# Reshaping a minibinder against arsenate reductase

Our target is arsenate reductase, an enzyme that reduces arsenate to arsenite. The site we are looking at is a patch of loops and neighbouring helices.

Here is the target: MAVITYWHNPRCSKSRAGLALLEEHGAEVVVRRYLEDAPAVAELRAVLVLLGCAPIEMMRPCEPQFKALGLGRESAAEDLLAAMVAHPILIERPIAIGAARAVIGRPPEAVLGVL

And here is our starting design, a 94-residue minibinder: SEEEKIDKIERIFEALIHYIYLKIPELNAEGAYDELDKLIEKLKKGKSKKKIVKEFIKILIKNVKSEEGKKLLKKIMKDEWFKEMIQEVKEILN

Predicted starting complex, target first:
């Protein structure tokens, strides 16, 4: 049985809903409170491979820090990665990470895709 | 698509809740996120489109208890970034 790493924001209802769904389906989940324990660049690159997406697709451009850093959707991947390391609020939540794939839990039911 | 528009609006409102929480730590952010979910479900059903911003503001006010916090909330809602995000919501709806 594969262990799921779950990037969780407990204030976010979608993050809470996705976690509950994984637990209801019997998944063994290790919760990462990524806002307090920020991912390193290497972790983000690994997650992007598992997500199968560009850095901008795992971000929240609406957050004020995105604009404050002078970022845009066309920003270089390395700048977007550095921004997420420095400002983890920019990371979309929740993210469920399995051995072979990761998914963004929006909608929350999408997290079941890692099982 | 309509689903993508609603998803974008939801993300903007989530960011606004967080912004308020950073400035007014007494905000019941968990409650505000829960009420936002209900508002977004109404929007998905084609309801509240013209009133979505007004209903969101009511969620913020409801989740700040003190009169001092409510006064600060009113001041924060005049911030340039806050206004820009609200305007973006209105533009997505059009």
């Amino acid at each position: 049985m594969a262990v799921i790493t779950y990037w969780h924001n407990p204030r976010c209802s979608k993050s809470r809903a996705g976690l509950a769904l994984l637990e209801e389906h019997g998944a063994e989940v290790v919760v990462r409170r990524y806002l307090e324990d920020a991912p390193a660049v290497a972790e983000l690159r690994a997650v992007l491979v598992l997500l199968g997406c560009a850095p901008i697709e795992m971000m929240r451009p609406c957050e004020p820090q995105f604009k404050a850093l002078g970022l845009g959707r066309e920003s270089a991947a390395e700048d977007l990665l550095a921004a997420m390391v420095a400002h983890p609020i920019l990371i979309e939540r929740p993210i469920a990470i399995g051995a072979a794939r990761a998914v963004i839990g929006r909608p929350p039911e999408a997290v079941l895709g890692v099982l | 698509s309509e689903e993508e528009k609603i998803d974008k609006i939801e993300r903007i409102f989530e960011a606004l809740i967080h912004y308020i929480y950073l400035k007014i730590p007494e905000l019941n952010a968990e409650g505000a996120y829960d009420e936002l979910d209900k508002l977004i479900e109404k929007l998905k059903k084609g309801k509240s489109k013209k009133k979505i911003v007004k209903e969101f503001i009511k969620i913020l006010i409801k989740n700040v208890k003190s009169e001092e916090g409510k006064k600060l909330l009113k001041k924060i809602m005049k911030d340039e970034w806050f206004k820009e995000m609200i305007q973006e919501v209105k533009e997505i709806l059009n």

The target presents basic residues, including Arg11, Lys14, Arg16, Arg60, Arg93 and Arg106, alongside Cys12, Ser13, Glu63, Pro64, Ile89 and Glu92. The binder meets them with helices 1, 2 and 5. Every structure and outcome you will see comes from computation, with no assay behind it. We compare each mutant with the incumbent, the best design so far.

## Aspartate 34 to isoleucine

We begin with aspartate 34 to isoleucine, and the predicted effect is negative. On binder helix 2, Asp34 forms a salt bridge with target Arg16. Isoleucine cannot do that, a plausible cause, though the mutant has no reliable modelled placement to inspect.

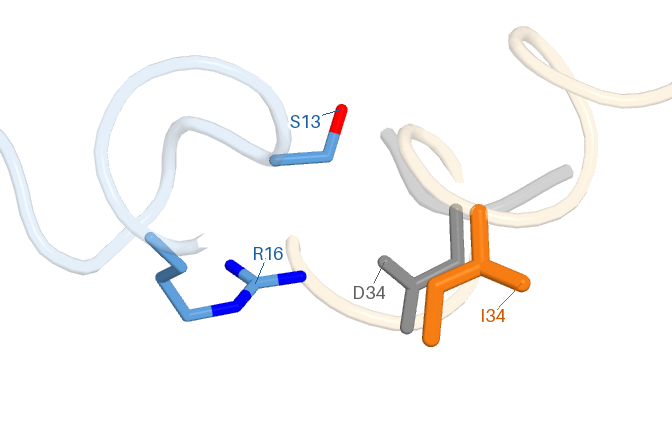
Aspartate 34 to isoleucine, with the old side chain gray, the new one orange, and target Ser13 and Arg16 blue. Dashes in these pictures mark polar contacts in a single prediction; the discussion ignores those that don't recur across predictions.

## Aspartate 37 to glutamate

Aspartate 37 to glutamate gives a poorer predicted binder. Asp37 hydrogen-bonds to target Ser13 and pairs with target Lys14. Glutamate keeps the charge, so its extra length may be the trouble, but how this mutant docks is uncertain.

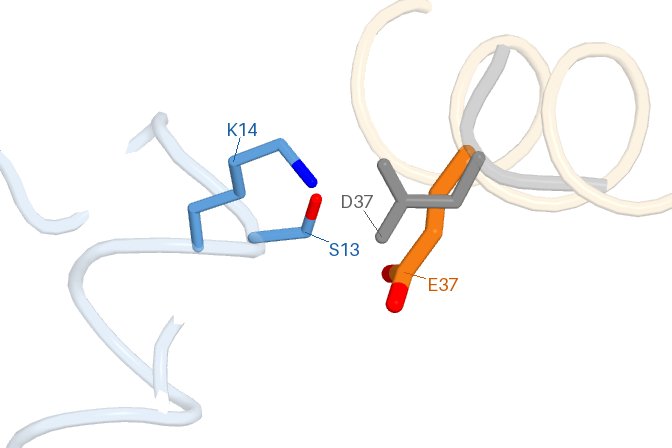
Aspartate 37 to glutamate, beside target Ser13 and Lys14.

## Tyrosine 33 to glutamate

Tyrosine 33 to glutamate outperforms the incumbent in silico by a wide margin. On helix 2, the ring rests against target Arg11 and Cys12. Glutamate keeps the Cys12 contact, hydrogen-bonds to the backbone of target Ser13 and makes a salt bridge with target Arg93. Elsewhere, binder Arg11 settles against target Arg106. An acid seems to satisfy polar partners the ring leaves unused, and we carry it forward.

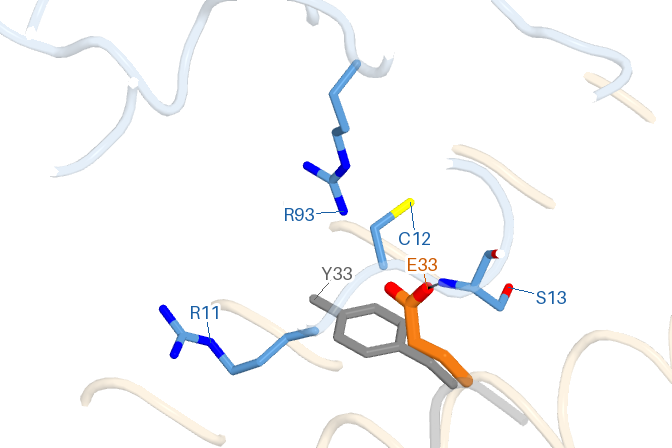
Tyrosine 33 to glutamate, among target Arg11, Cys12, Ser13 and Arg93.

## Glutamate 10 to tyrosine

On helix 1, glutamate 10 to tyrosine is predicted to be very damaging. We trade a salt bridge with target Lys14 for a bulky neutral ring, and no dependable arrangement of the complex emerges. Lost charge, added bulk or both could be responsible.

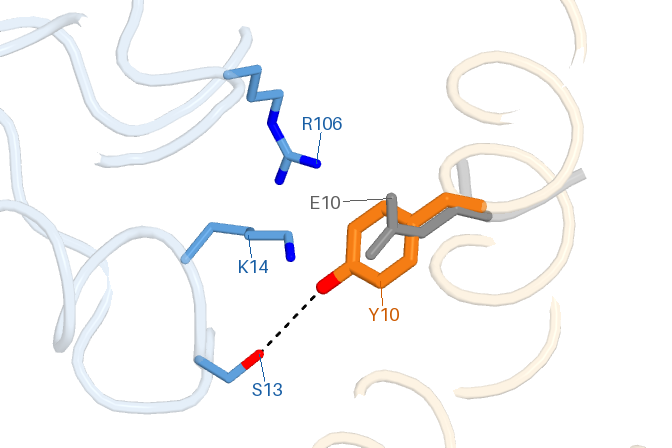
Glutamate 10 to tyrosine, near target Ser13, Lys14 and Arg106.

## Leucine 27 to phenylalanine

Leucine 27 to phenylalanine is predicted to be tolerated, with no real gain. Neither side chain in this binder loop touches the target consistently, and the incumbent stays.

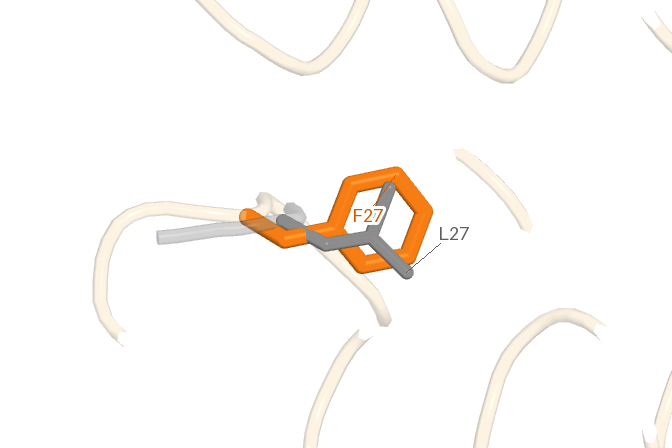
Leucine 27 to phenylalanine, with no target residue close enough to draw.

## Glutamate 10 to aspartate

With glutamate 10 to aspartate, we get a better predicted binder. Glu10 pairs only with target Lys14, whereas Asp10 also engages target Arg106. The shorter side chain apparently holds its charge where both can share it. This becomes our incumbent.

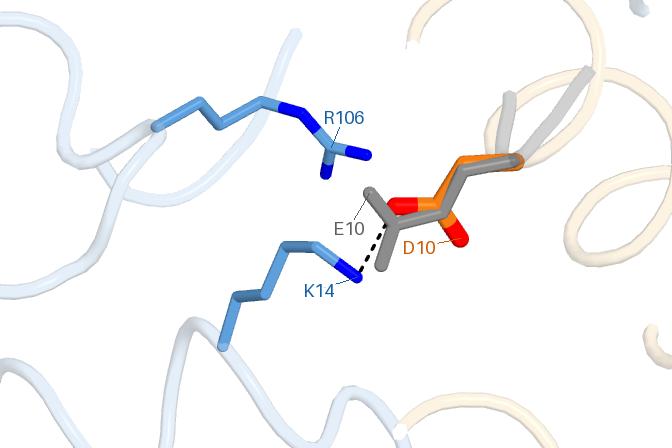
Glutamate 10 to aspartate, with target Lys14 and Arg106.

## Aspartate 34 to glutamate

Aspartate 34 to glutamate underperforms in silico. Yet the salt bridge with target Arg16 survives, and binder Asp7 gains one with target Arg106. The contacts don't explain this result, and we keep aspartate.

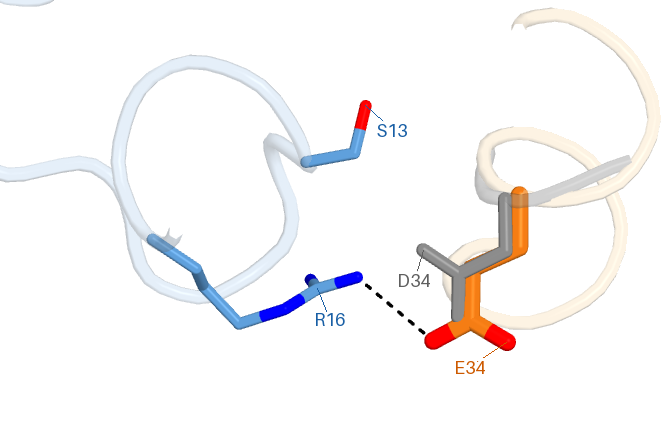
Aspartate 34 to glutamate, next to target Ser13 and Arg16.

## Asparagine 63 to glutamate

For asparagine 63 to glutamate, on binder helix 3, the predicted effect is neutral. Neither residue has a lasting contact with the target. Binder Asp10 loses its bridge to target Arg106 at no evident cost, and the incumbent is unchanged.

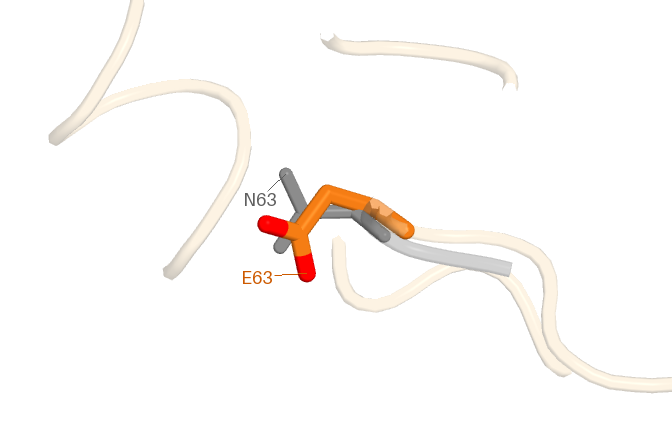
Asparagine 63 to glutamate, too far from the target for any of its residues to appear.

## Aspartate 34 to proline

Aspartate 34 to proline is predicted to be damaging. The bridge to target Arg16 gives way to glancing contact with target Ser13 and Arg16, and binder Glu30 stops leaning on that arginine. Proline may also strain the helix, but isoleucine and glutamate fall short too, suggesting that both charge and length matter here.

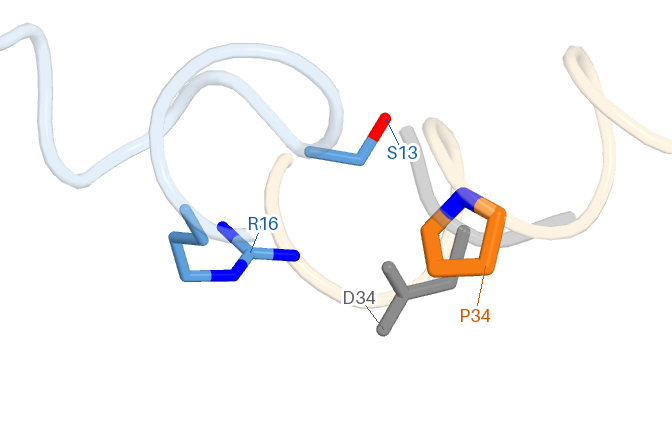
Aspartate 34 to proline, beside target Ser13 and Arg16.

## Arginine 11 to tyrosine

Changing the binder's arginine 11 to tyrosine yields a far poorer predicted binder. This helix 1 arginine sits near the like charges of target Arg60 and Arg106, but it also lies against Arg106 and pairs with target Glu92. Tyrosine hydrogen-bonds to the Arg60 backbone and contacts target Arg60, Pro61 and Cys62. That apparently cannot repay the loss of the Glu92 bridge and of binder Asp10's bridge to Arg106.

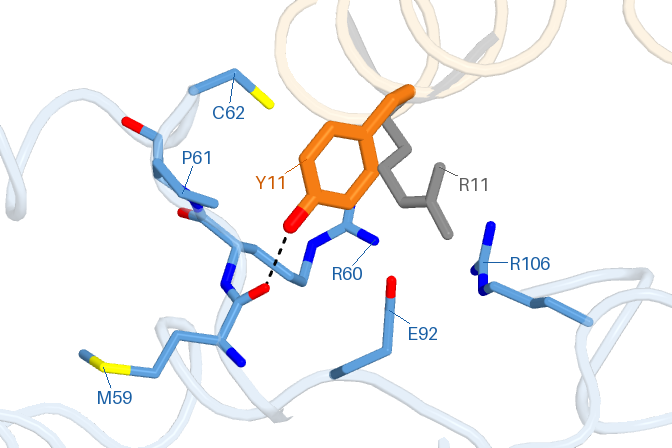
Binder arginine 11 to tyrosine, with target Arg60, Pro61, Cys62, Glu92 and Arg106.

## Glutamate 33 to tyrosine

Now we return glutamate 33 to tyrosine, and the predicted effect is strongly negative. The ring again lies on target Arg11 and Cys12. The hydrogen bonds to target Ser13, by now to backbone and side chain, disappear, and the bridge to target Arg93 becomes a hydrogen bond. A new bridge from binder Asp7 to target Arg106 evidently does not compensate.

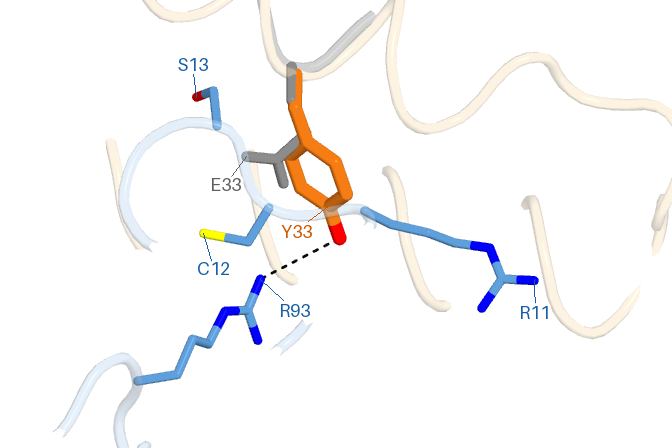
Glutamate 33 to tyrosine, among target Arg11, Cys12, Ser13 and Arg93.

## Glutamate 33 to leucine

Glutamate 33 to leucine underperforms badly in silico. Leucine only grazes target Arg11, giving up the contacts with target Cys12, Ser13 and Arg93. So glutamate's advantage probably comes from its carboxylate, since simply being smaller than tyrosine is not enough.

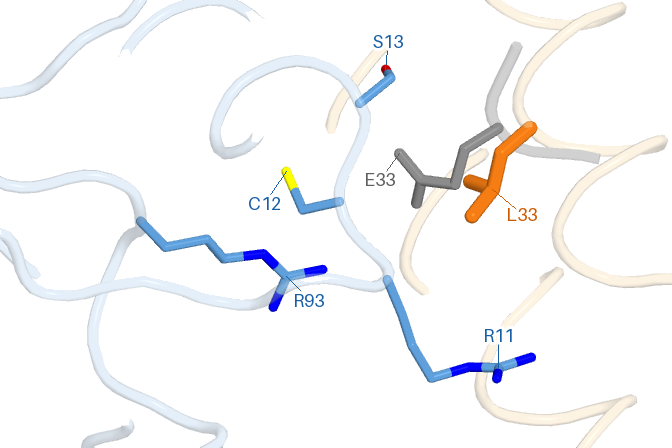
Glutamate 33 to leucine, with target Arg11, Cys12, Ser13 and Arg93.

## Aspartate 10 to valine

Aspartate 10 to valine makes a poorer predicted binder. Valine merely brushes target Lys14 and Arg106, where aspartate bridges both. Binder Glu14 swaps target Arg60 for Arg93, and binder His18 gains a hydrogen bond to target Glu63. Taken with the tyrosine mutant, this points to a need for an acid at position 10.

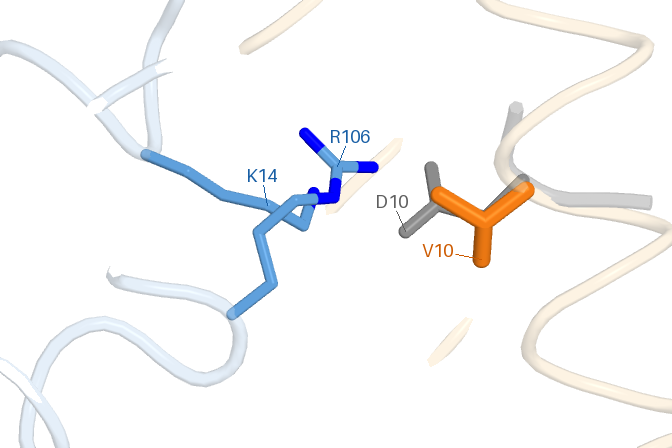
Aspartate 10 to valine, near target Lys14 and Arg106.

## Histidine 18 to aspartate

Histidine 18 to aspartate is predicted to be highly advantageous. On helix 1, histidine simply rests on target Ile89. Aspartate keeps that contact and adds salt bridges with target Arg11 and Arg93. It also presses against the like charge of target Glu63, but the arginines seem to outweigh that repulsion. We adopt this replacement.

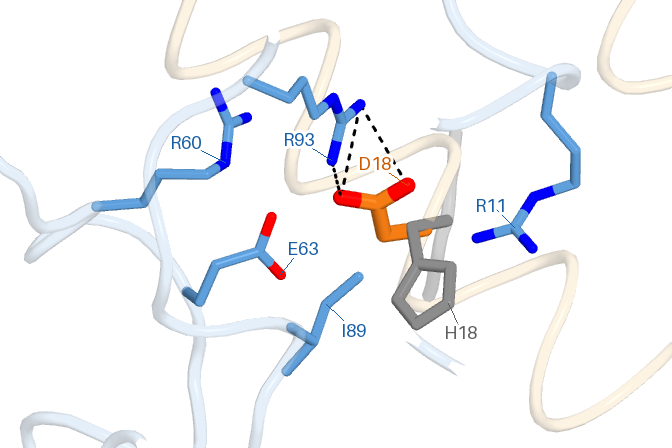
Histidine 18 to aspartate, among target Arg11, Arg60, Glu63, Ile89 and Arg93.

## Glutamate 84 to lysine

Glutamate 84 to lysine performs about as well as the incumbent in silico. On helix 5, a salt bridge with target Lys67 turns into a meeting of positive charges, so that bridge probably contributes little. We stay with glutamate.

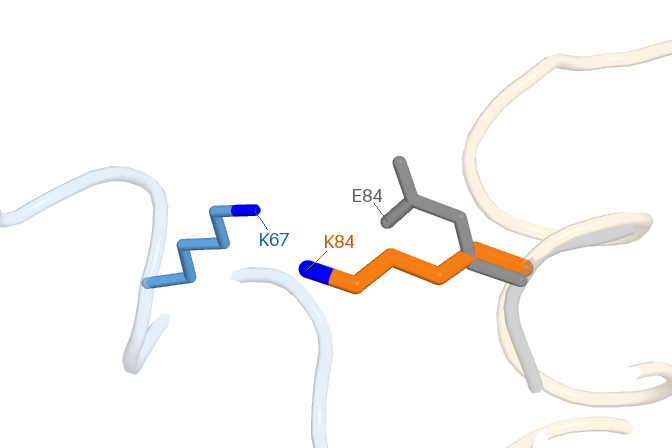
Glutamate 84 to lysine, beside target Lys67.

## Glutamate 14 to aspartate

Glutamate 14 to aspartate has a large negative predicted effect. From helix 1, Glu14 reaches target Lys14, Arg60 and Arg106, while aspartate pairs with target Arg60 and Arg93. Binder Asp18 also loses its bridge to target Arg11, and binder Glu33 its bond to the target's Ser13 backbone. The wider network appears to depend on glutamate's reach.

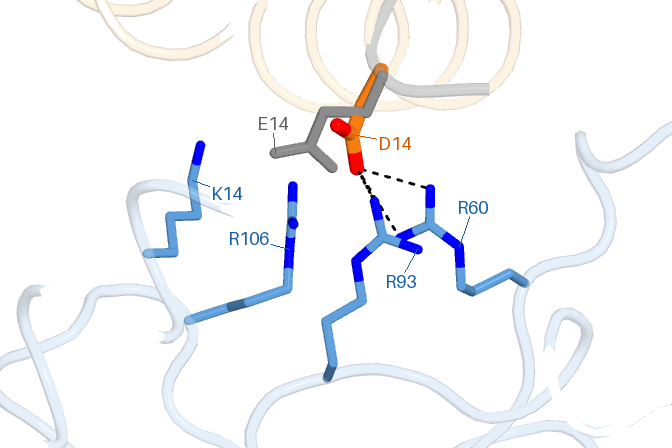
Glutamate 14 to aspartate, with target Lys14, Arg60, Arg93 and Arg106.

## Tyrosine 21 to phenylalanine

Tyrosine 21 to phenylalanine is predicted to be tolerated, leaving the incumbent in place. Either ring on helix 1 lies against target Arg11, so the hydroxyl looks dispensable.

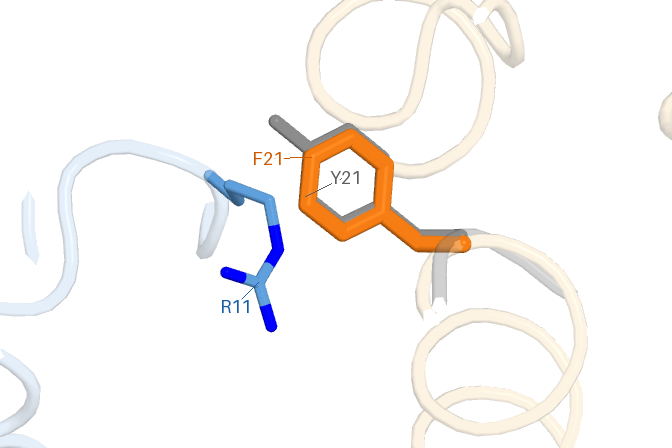
Tyrosine 21 to phenylalanine, next to target Arg11.

## What this target wants from a binder

Our best design carries glutamate 10 to aspartate, histidine 18 to aspartate and tyrosine 33 to glutamate. It is a far better predicted binder than the start, with a confidently modelled interface.

Here is its sequence: SEEEKIDKIDRIFEALIDYIYLKIPELNAEGAEDELDKLIEKLKKGKSKKKIVKEFIKILIKNVKSEEGKKLLKKIMKDEWFKEMIQEVKEILN

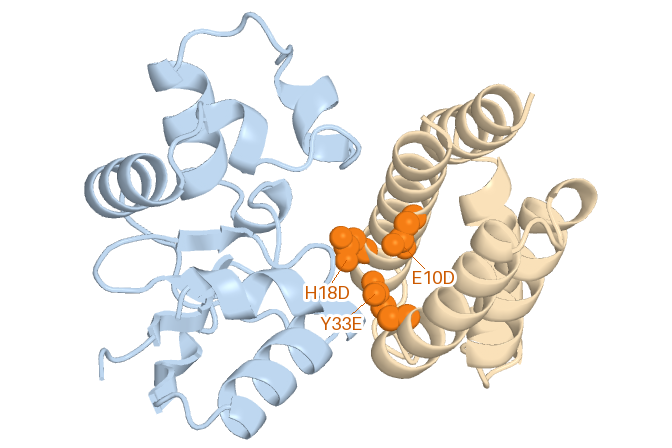
The final complex, with the target pale blue, the binder pale orange and the side chains that differ from the start as orange spheres.

The predictions favor acids on helices 1 and 2, placed to meet the target's basic residues. The largest gains come from binder Asp18 and Glu33, which both reach target Arg93. Length counts as well as charge: aspartate is preferred at binder positions 10, 34 and 37, and glutamate at 14. The predictions also favor keeping binder Arg11 opposite target Glu92, despite its positive neighbours.

Either ring serves at binder position 21, and the replacements at 27, 63 and 84 make little difference. Binder Ala15, Tyr19 and Trp81 cover the target's stretch from Cys62 to Pro64, though their importance is untested. What the predictions tell us to avoid is trading the charged side chains at 10, 11, 33 and 34 for neutral ones, or assuming that one acid can stand in for the other.